Designing a minibinder against an anti-sigma factor antagonist

The binder covers a surface of the anti-sigma factor antagonist made of two helical stretches and nearby loops, where nonpolar side chains lie among arginines and acidic residues.

Target sequence: MTPESDDRAPEPPAANPYARTRVDGGFTVVAAAGELDLATAGFLAEHLDAATATARPDVLVDLRGVEFFDCSGLRVLCRADSRAREQGGRLRVVTDDPRLHRLLRATGLWARFTPLPAIPRAQ

Starting binder, 88 residues: GPYEIIKNLEDILVIELSELTLDELAEKAKESGLDMSDLFKDAEEALDNGDVELAFEYIEDFASKLNDEELDIYIIFWMAFLKIIASR

Folding the sequences together gives this model.
Amino acid sequence: MTPESDDRAPEPPAANPYARTRVDGGFTVVAAAGELDLATAGFLAEHLDAATATARPDVLVDLRGVEFFDCSGLRVLCRADSRAREQGGRLRVVTDDPRLHRLLRATGLWARFTPLPAIPRAQ
Amino acid sequence: GPYEIIKNLEDILVIELSELTLDELAEKAKESGLDMSDLFKDAEEALDNGDVELAFEYIEDFASKLNDEELDIYIIFWMAFLKIIASR
Repeated sequence: MTPESDDRAPEPPAANPYARTRVDGGFTVVAAAGELDLATAGFLAEHLDAATATARPDVLVDLRGVEFFDCSGLRVLCRADSRAREQGGRLRVVTDDPRLHRLLRATGLWARFTPLPAIPRAQ
Repeated sequence: GPYEIIKNLEDILVIELSELTLDELAEKAKESGLDMSDLFKDAEEALDNGDVELAFEYIEDFASKLNDEELDIYIIFWMAFLKIIASR
């Protein structure tokens, strides 16, 4: 007999200067900020690990606060996307920054992370 | 420029790798576990011909087949390739 379950994501990690998580109706928003490099990408990864730890996660990674985003940041996104799909869910990214758009195109990751220009309305 | 958003510690590695020839870069990638030699040749040829959309098709097709470990290798070496091409 299954116990009554809470389908919400685990309680998010504490906010830090590089990442904060909130639940916005039907999806979990992880807002990234600052410079995401080898030294700091782990703070974002911690939040994405938590956000993708539920069944059928629906994660939005809001990149609009990111100042710099290196290969470590891209790898964290790729790993989180893979985890979301393994759990039967999805991960999308939010950015209207033409530099990040060019990075996604130039790295061949546009199809994987076709960006949304803004957070969709929760219904 | 188009790569300003990725200017941190791995920029140093990308800069070092971007000092190699494309053949040397492909050999380093293969040593790391990912054979990128055909991608480099095909993308270079498409870009030399001004066919940016064909280059994107090659890149997207290649990247879509990579597992997580290969993606880690790919990102660094592909950014080095782009820096080499941009310096021409």

The binder's N-terminal loop lies along target F68 to S72, its fourth helix meets target R105 and G108, and its fifth helix spans target C71 to S82 and L103 to T107. All structures and outcomes here are computed rather than measured, so real binding may differ. Each step alters the parent, meaning the best design so far.

1. In the binder, F56 rests against target R105, while D72 forms salt bridges with target R75 and R79. What follows from F56M with D72P? The pair is predicted to be harmless, but without a gain the parent stays. M56 still meets target R105, and P72 touches target R75 without either bridge. The contacts do not explain why that loss costs so little.

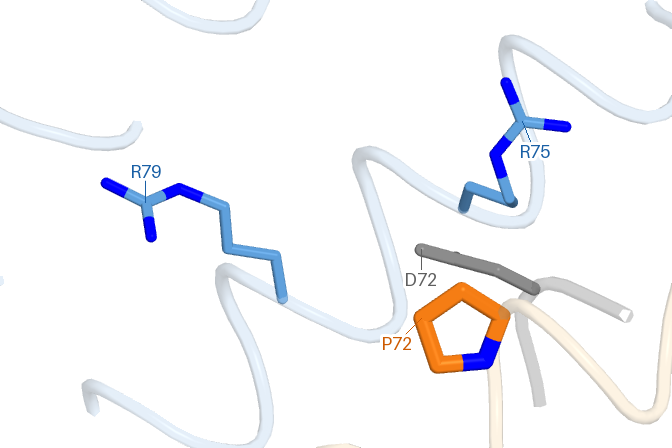
D72P beside target R75 and R79, with the old side chain gray, the new one orange and target residues blue. Only one of the repeated predictions is pictured each time, with dashes for its possible hydrogen bonds; the text counts only contacts that most of the models share.

2. How do I59W and L82V fare, given that I59 in the fourth helix touches target G108 and L82 in the fifth touches target A106? The variant ranks lower and is dropped. It cannot be placed reliably on the target. Tryptophan may be too bulky here, though the shorter valine could also matter.

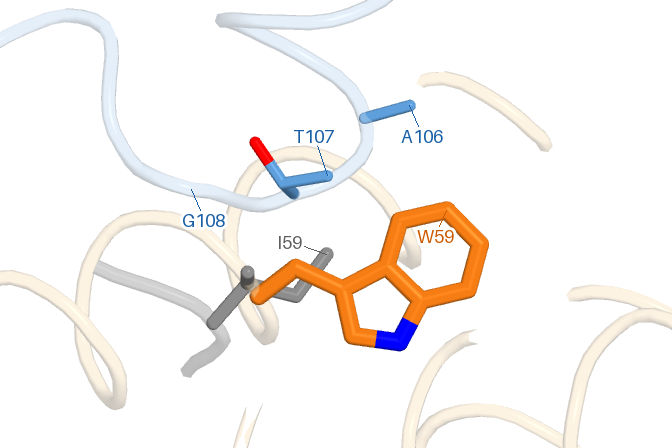
I59W with target A106, T107 and G108.

3. M79, in the binder's fifth helix, lies against target L103. What does M79F do? It is computed to be favorable and enters the parent. F79 reaches target D70, C71, L74 and T107, suggesting that a broad, rigid ring fills the space between the two helical stretches better than a flexible methionine.

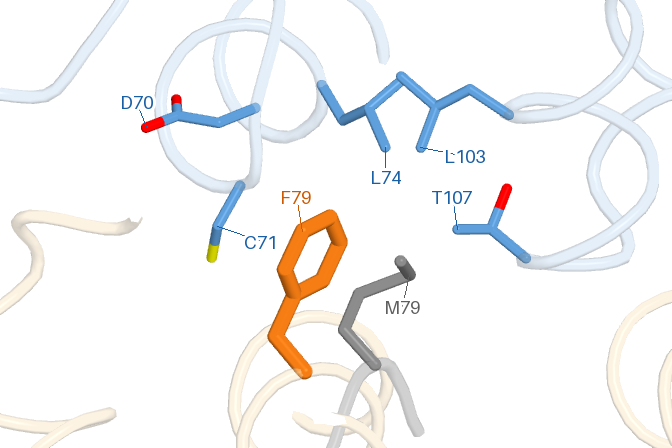
M79F among target D70, C71, L74, L103 and T107.

4. Binder D72 pairs with target R75 and R79, and F79 contacts target D70, C71, L74 and T107. What happens with D72E and F79L? This design is expected to be a much weaker binder and is discarded. E72 touches target R75 but bridges only to R79, while L79 retains just target C71. Poorer filling and altered charge pairing may both contribute.

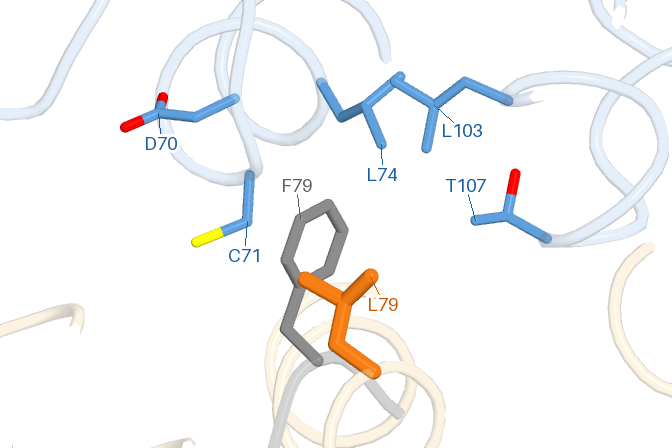
F79L among target D70, C71, L74, L103 and T107.

5. The binder's loop residue L9 grazes target D70 and C71, and its F56 now touches target A106. What comes of L9H with F56E? Together they are predicted to be helpful, and both are kept. H9 only brushes target F68 and D70, E56 lies against target R105, and binder Y3 and I5 gain contacts with target A106 and L103. An acid may suit this arginine-rich edge, but neither change is tested alone.

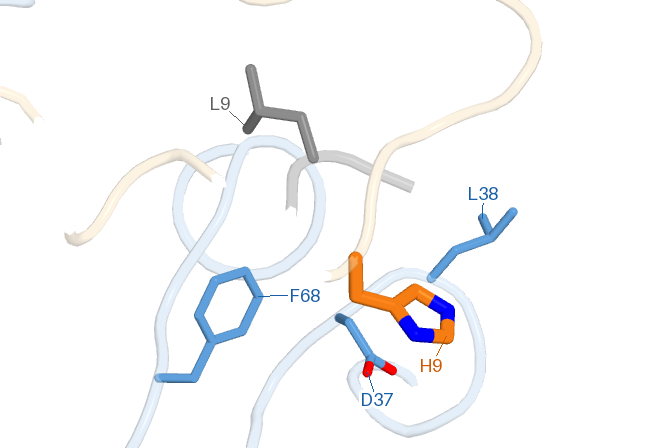
L9H near target D37, L38 and F68, with the old binder laid onto the new pose.

6. What of H9M and I59Q, where H9 skims target F68 and D70 and I59 sits against target T107 and G108? The result ranks far lower, so the parent stands. No dependable binding geometry emerges. Position 59 may need a compact, branched side chain, or the loop may miss its histidine.

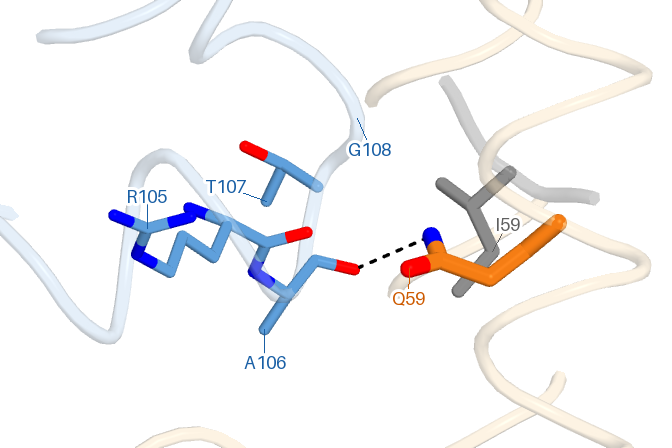
I59Q with target R105, A106, T107 and G108.

7. Binder E10 has no stable partner in this parent, while W78 touches target T107 and hydrogen-bonds to the backbone of target A106. How do E10R and W78I compare? They are predicted to be advantageous and are carried forward. R10 forms salt bridges with target E35 and D37 and leans on F68, while I78 keeps the contact with target T107. Binder E56 also gains a bridge to target R102. Better charge matching is plausible, although the smaller residue at 78 could matter as much.

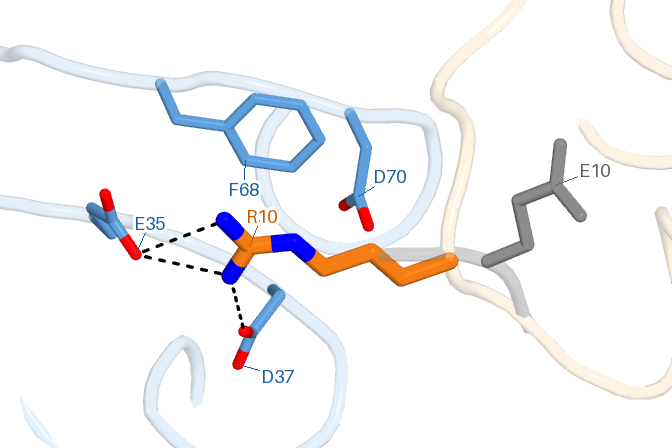
E10R near target E35, D37, F68 and D70.

8. Binder H9 now touches target D70 and C71, and I75 nestles among target C71, L74, R75 and C78. What do H9N and I75Y bring? The ranking hardly moves, and neither is adopted. N9 preserves histidine's hydrogen bond to the backbone of target C71, and Y75 keeps isoleucine's partners except target C78. Each seems to do much the same job as before.

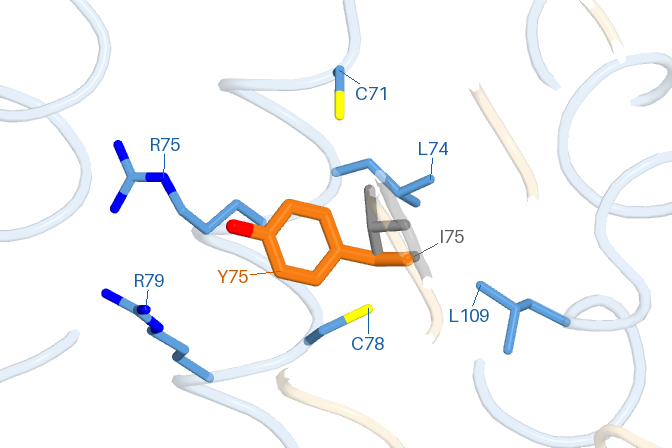
I75Y among target C71, L74, R75, C78, R79 and L109.

9. E16, in the binder's first helix, makes no lasting contact with the target. What is the effect of E16M? It is computed to be neutral and is left out. Methionine finds no partner either, probably because the position lies outside the interface.

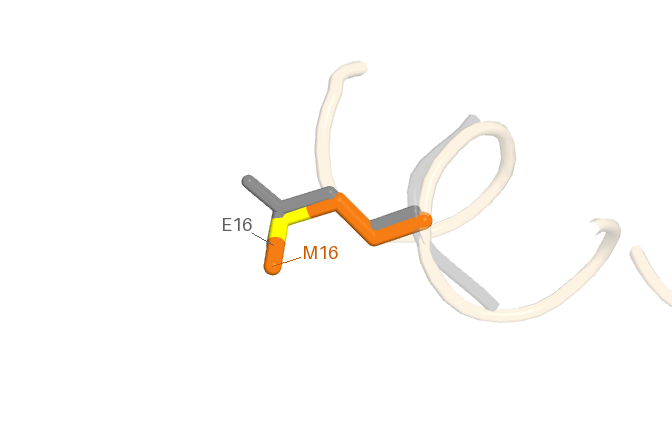
E16M, with no target residue close enough to draw.

10. The binder's loop residue D11 touches target C71, and its fifth-helix L71 meets target C78 and R112. Where do D11N and L71W lead? The combination is computed to be unfavorable and is set aside. Both residues keep their partners and W71 adds target L109, but binder D68 loses a salt bridge to target R85. The large ring may shift this end of the helix, so added contact need not mean better fit.

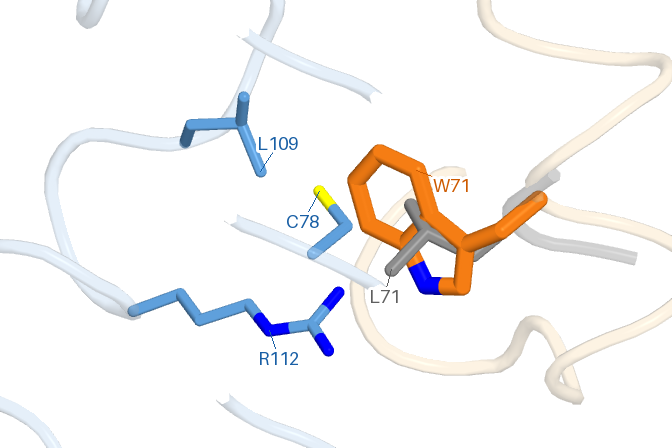
L71W beside target C78, L109 and R112.

11. Binder I59 now rests on target T107 alone. How does I59T fare? It is predicted to be tolerated, with no advantage over the parent, which stays. T59 touches target T107 and G108. Threonine is compact and branched like isoleucine, which may be why it fits where the variants carrying tryptophan or glutamine fare poorly.

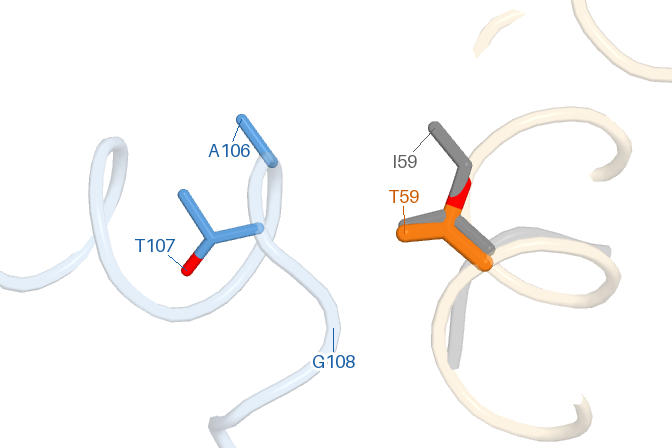
I59T with target A106, T107 and G108.

12. Binder R10 pairs with target E35 and D37, while I75 contacts target C71, L74, R75 and C78. What results from R10H with I75F? The variant ranks about level and is not kept. H10 has no steady partner, whereas F75 holds the old contacts and adds target L109. Extra packing may offset the lost bridges, or those bridges may be worth little.

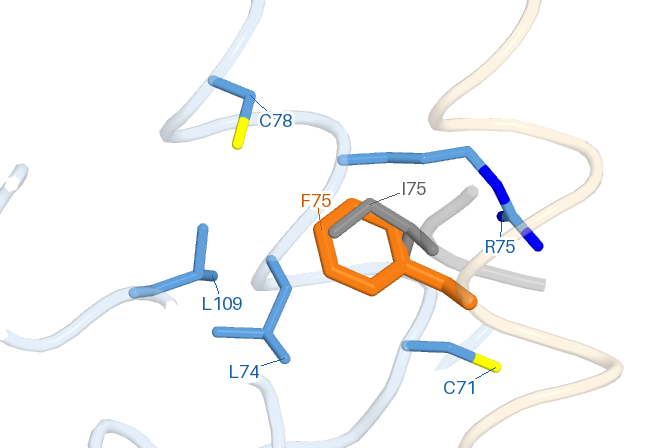
I75F among target C71, L74, R75, C78 and L109.

13. In the binder's loop I6 only grazes target L103, and I12 in its first helix has no consistent contact. What do I6F and I12P do? The design is expected to be a stronger binder and becomes the parent. F6 lies against target L103, A106 and T107, and P12 meets target L38. Both may bury more nonpolar surface, and proline may also steady the start of the helix.

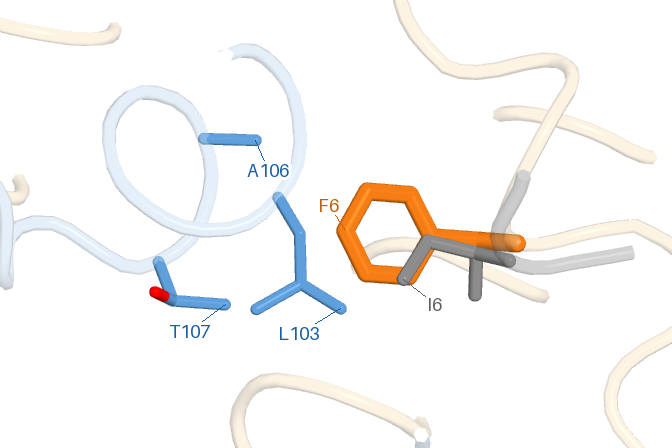
I6F beside target L103, A106 and T107.

14. Binder Y74 hydrogen-bonds to the backbone of target T107, and F79 touches target D70, C71, L74, L103 and T107. What about Y74L with F79L? The pair is predicted to be damaging and is rejected. Binder L74 cannot make that side-chain hydrogen bond, and L79 reaches only target C71 and T107. As in step 4, leucine seems to underfill the site at 79, though again a second change clouds the cause.

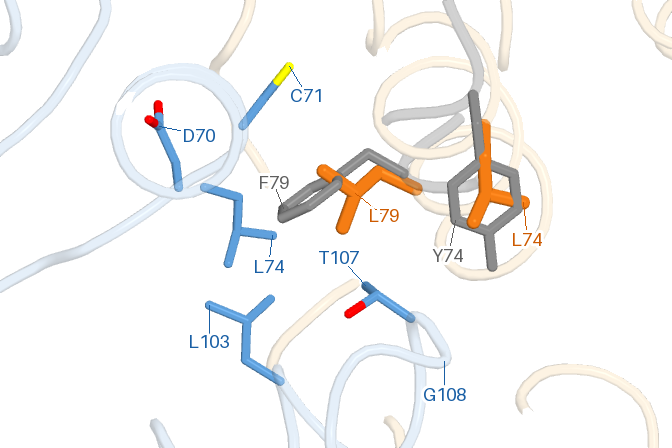
F79L and Y74L with target D70, C71, L74, L103, T107 and G108.

15. A43, in the binder's third helix, has no regular target partner. Does A43L alter the ranking? It leaves it about the same, and the parent is retained. L43 also makes no steady contact, so its added bulk probably lies too far away to help.

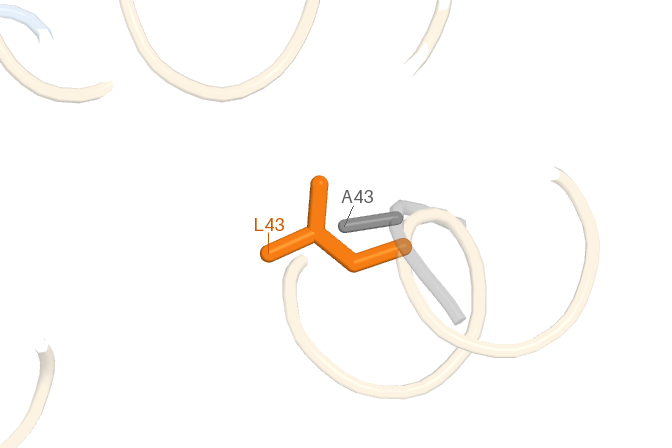
A43L, with no target residue near enough to show.

16. Binder R10 engages target E35, D37 and F68, while S64 in the fourth helix has no settled contact. How do R10H and S64F turn out? They are predicted to be harmless but offer no gain, and are not retained. H10 loses arginine's contacts and F64 merely brushes target R112. With so little visible compensation, the bridges at position 10 appear dispensable.

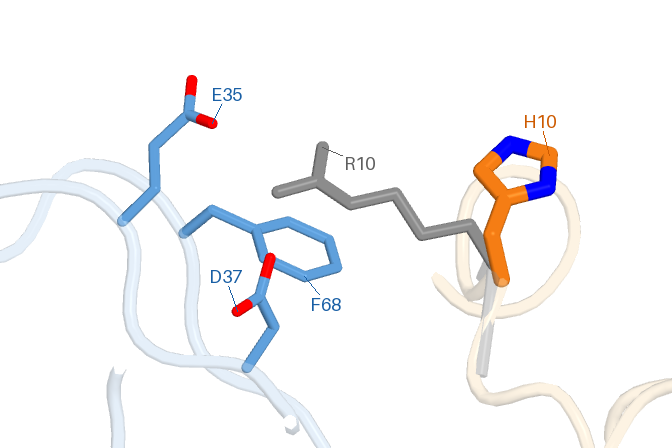
R10H near target E35, D37 and F68.

17. Binder D72 bridges to target R75 and R79, and I78 rests on target T107. What happens with D72N and I78E? The variant is expected to be a far weaker binder, and the parent stays. Its placement is too uncertain to assign contacts. Since step 1 tolerates losing the charge at 72, a glutamate in the packed site at 78 is the likelier cause, though this is not isolated.

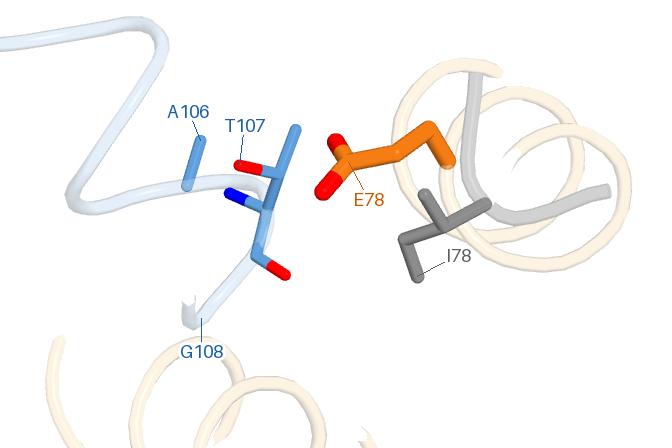
I78E near target A106, T107 and G108, with the variant laid onto the parent's pose.

The best design comes from step 13 and carries I6F, L9H, E10R, I12P, F56E, W78I and M79F. It ranks far higher than the start, and its interface is predicted with confidence.

Final sequence: GPYEIFKNHRDPLVIELSELTLDELAEKAKESGLDMSDLFKDAEEALDNGDVELAEEYIEDFASKLNDEELDIYIIFIFAFLKIIASR

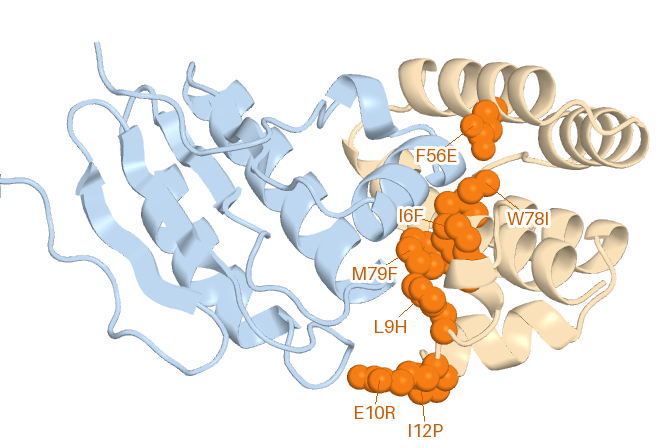
The whole final complex, with the target pale blue, the binder pale orange and side chains that differ from the start as orange spheres.

The predictions favor a nonpolar center covering target C71, L74, C78, L103, A106 and T107. Phenylalanine at binder position 79 has the clearest support. Around it, the binder does well with isoleucine or an aromatic ring at 75, isoleucine at 78, leucine at 71, a hydrogen-bonding tyrosine at 74 and a compact, branched residue at 59. Binder F6 and P12, favored as a pair, extend the packing.

At the rim, the favored design sets binder E56, D68 and D72 against target arginines, H9 near target D70, and R10 against target E35 and D37, although the bridges at 10 and 72 can be lost without evident cost. Changes away from the interface bring no predicted benefit. On the evidence of paired changes, the predictions advise against leucine at 74 or 79, tryptophan at 59 or 71, glutamine at 59 and an acid at 78.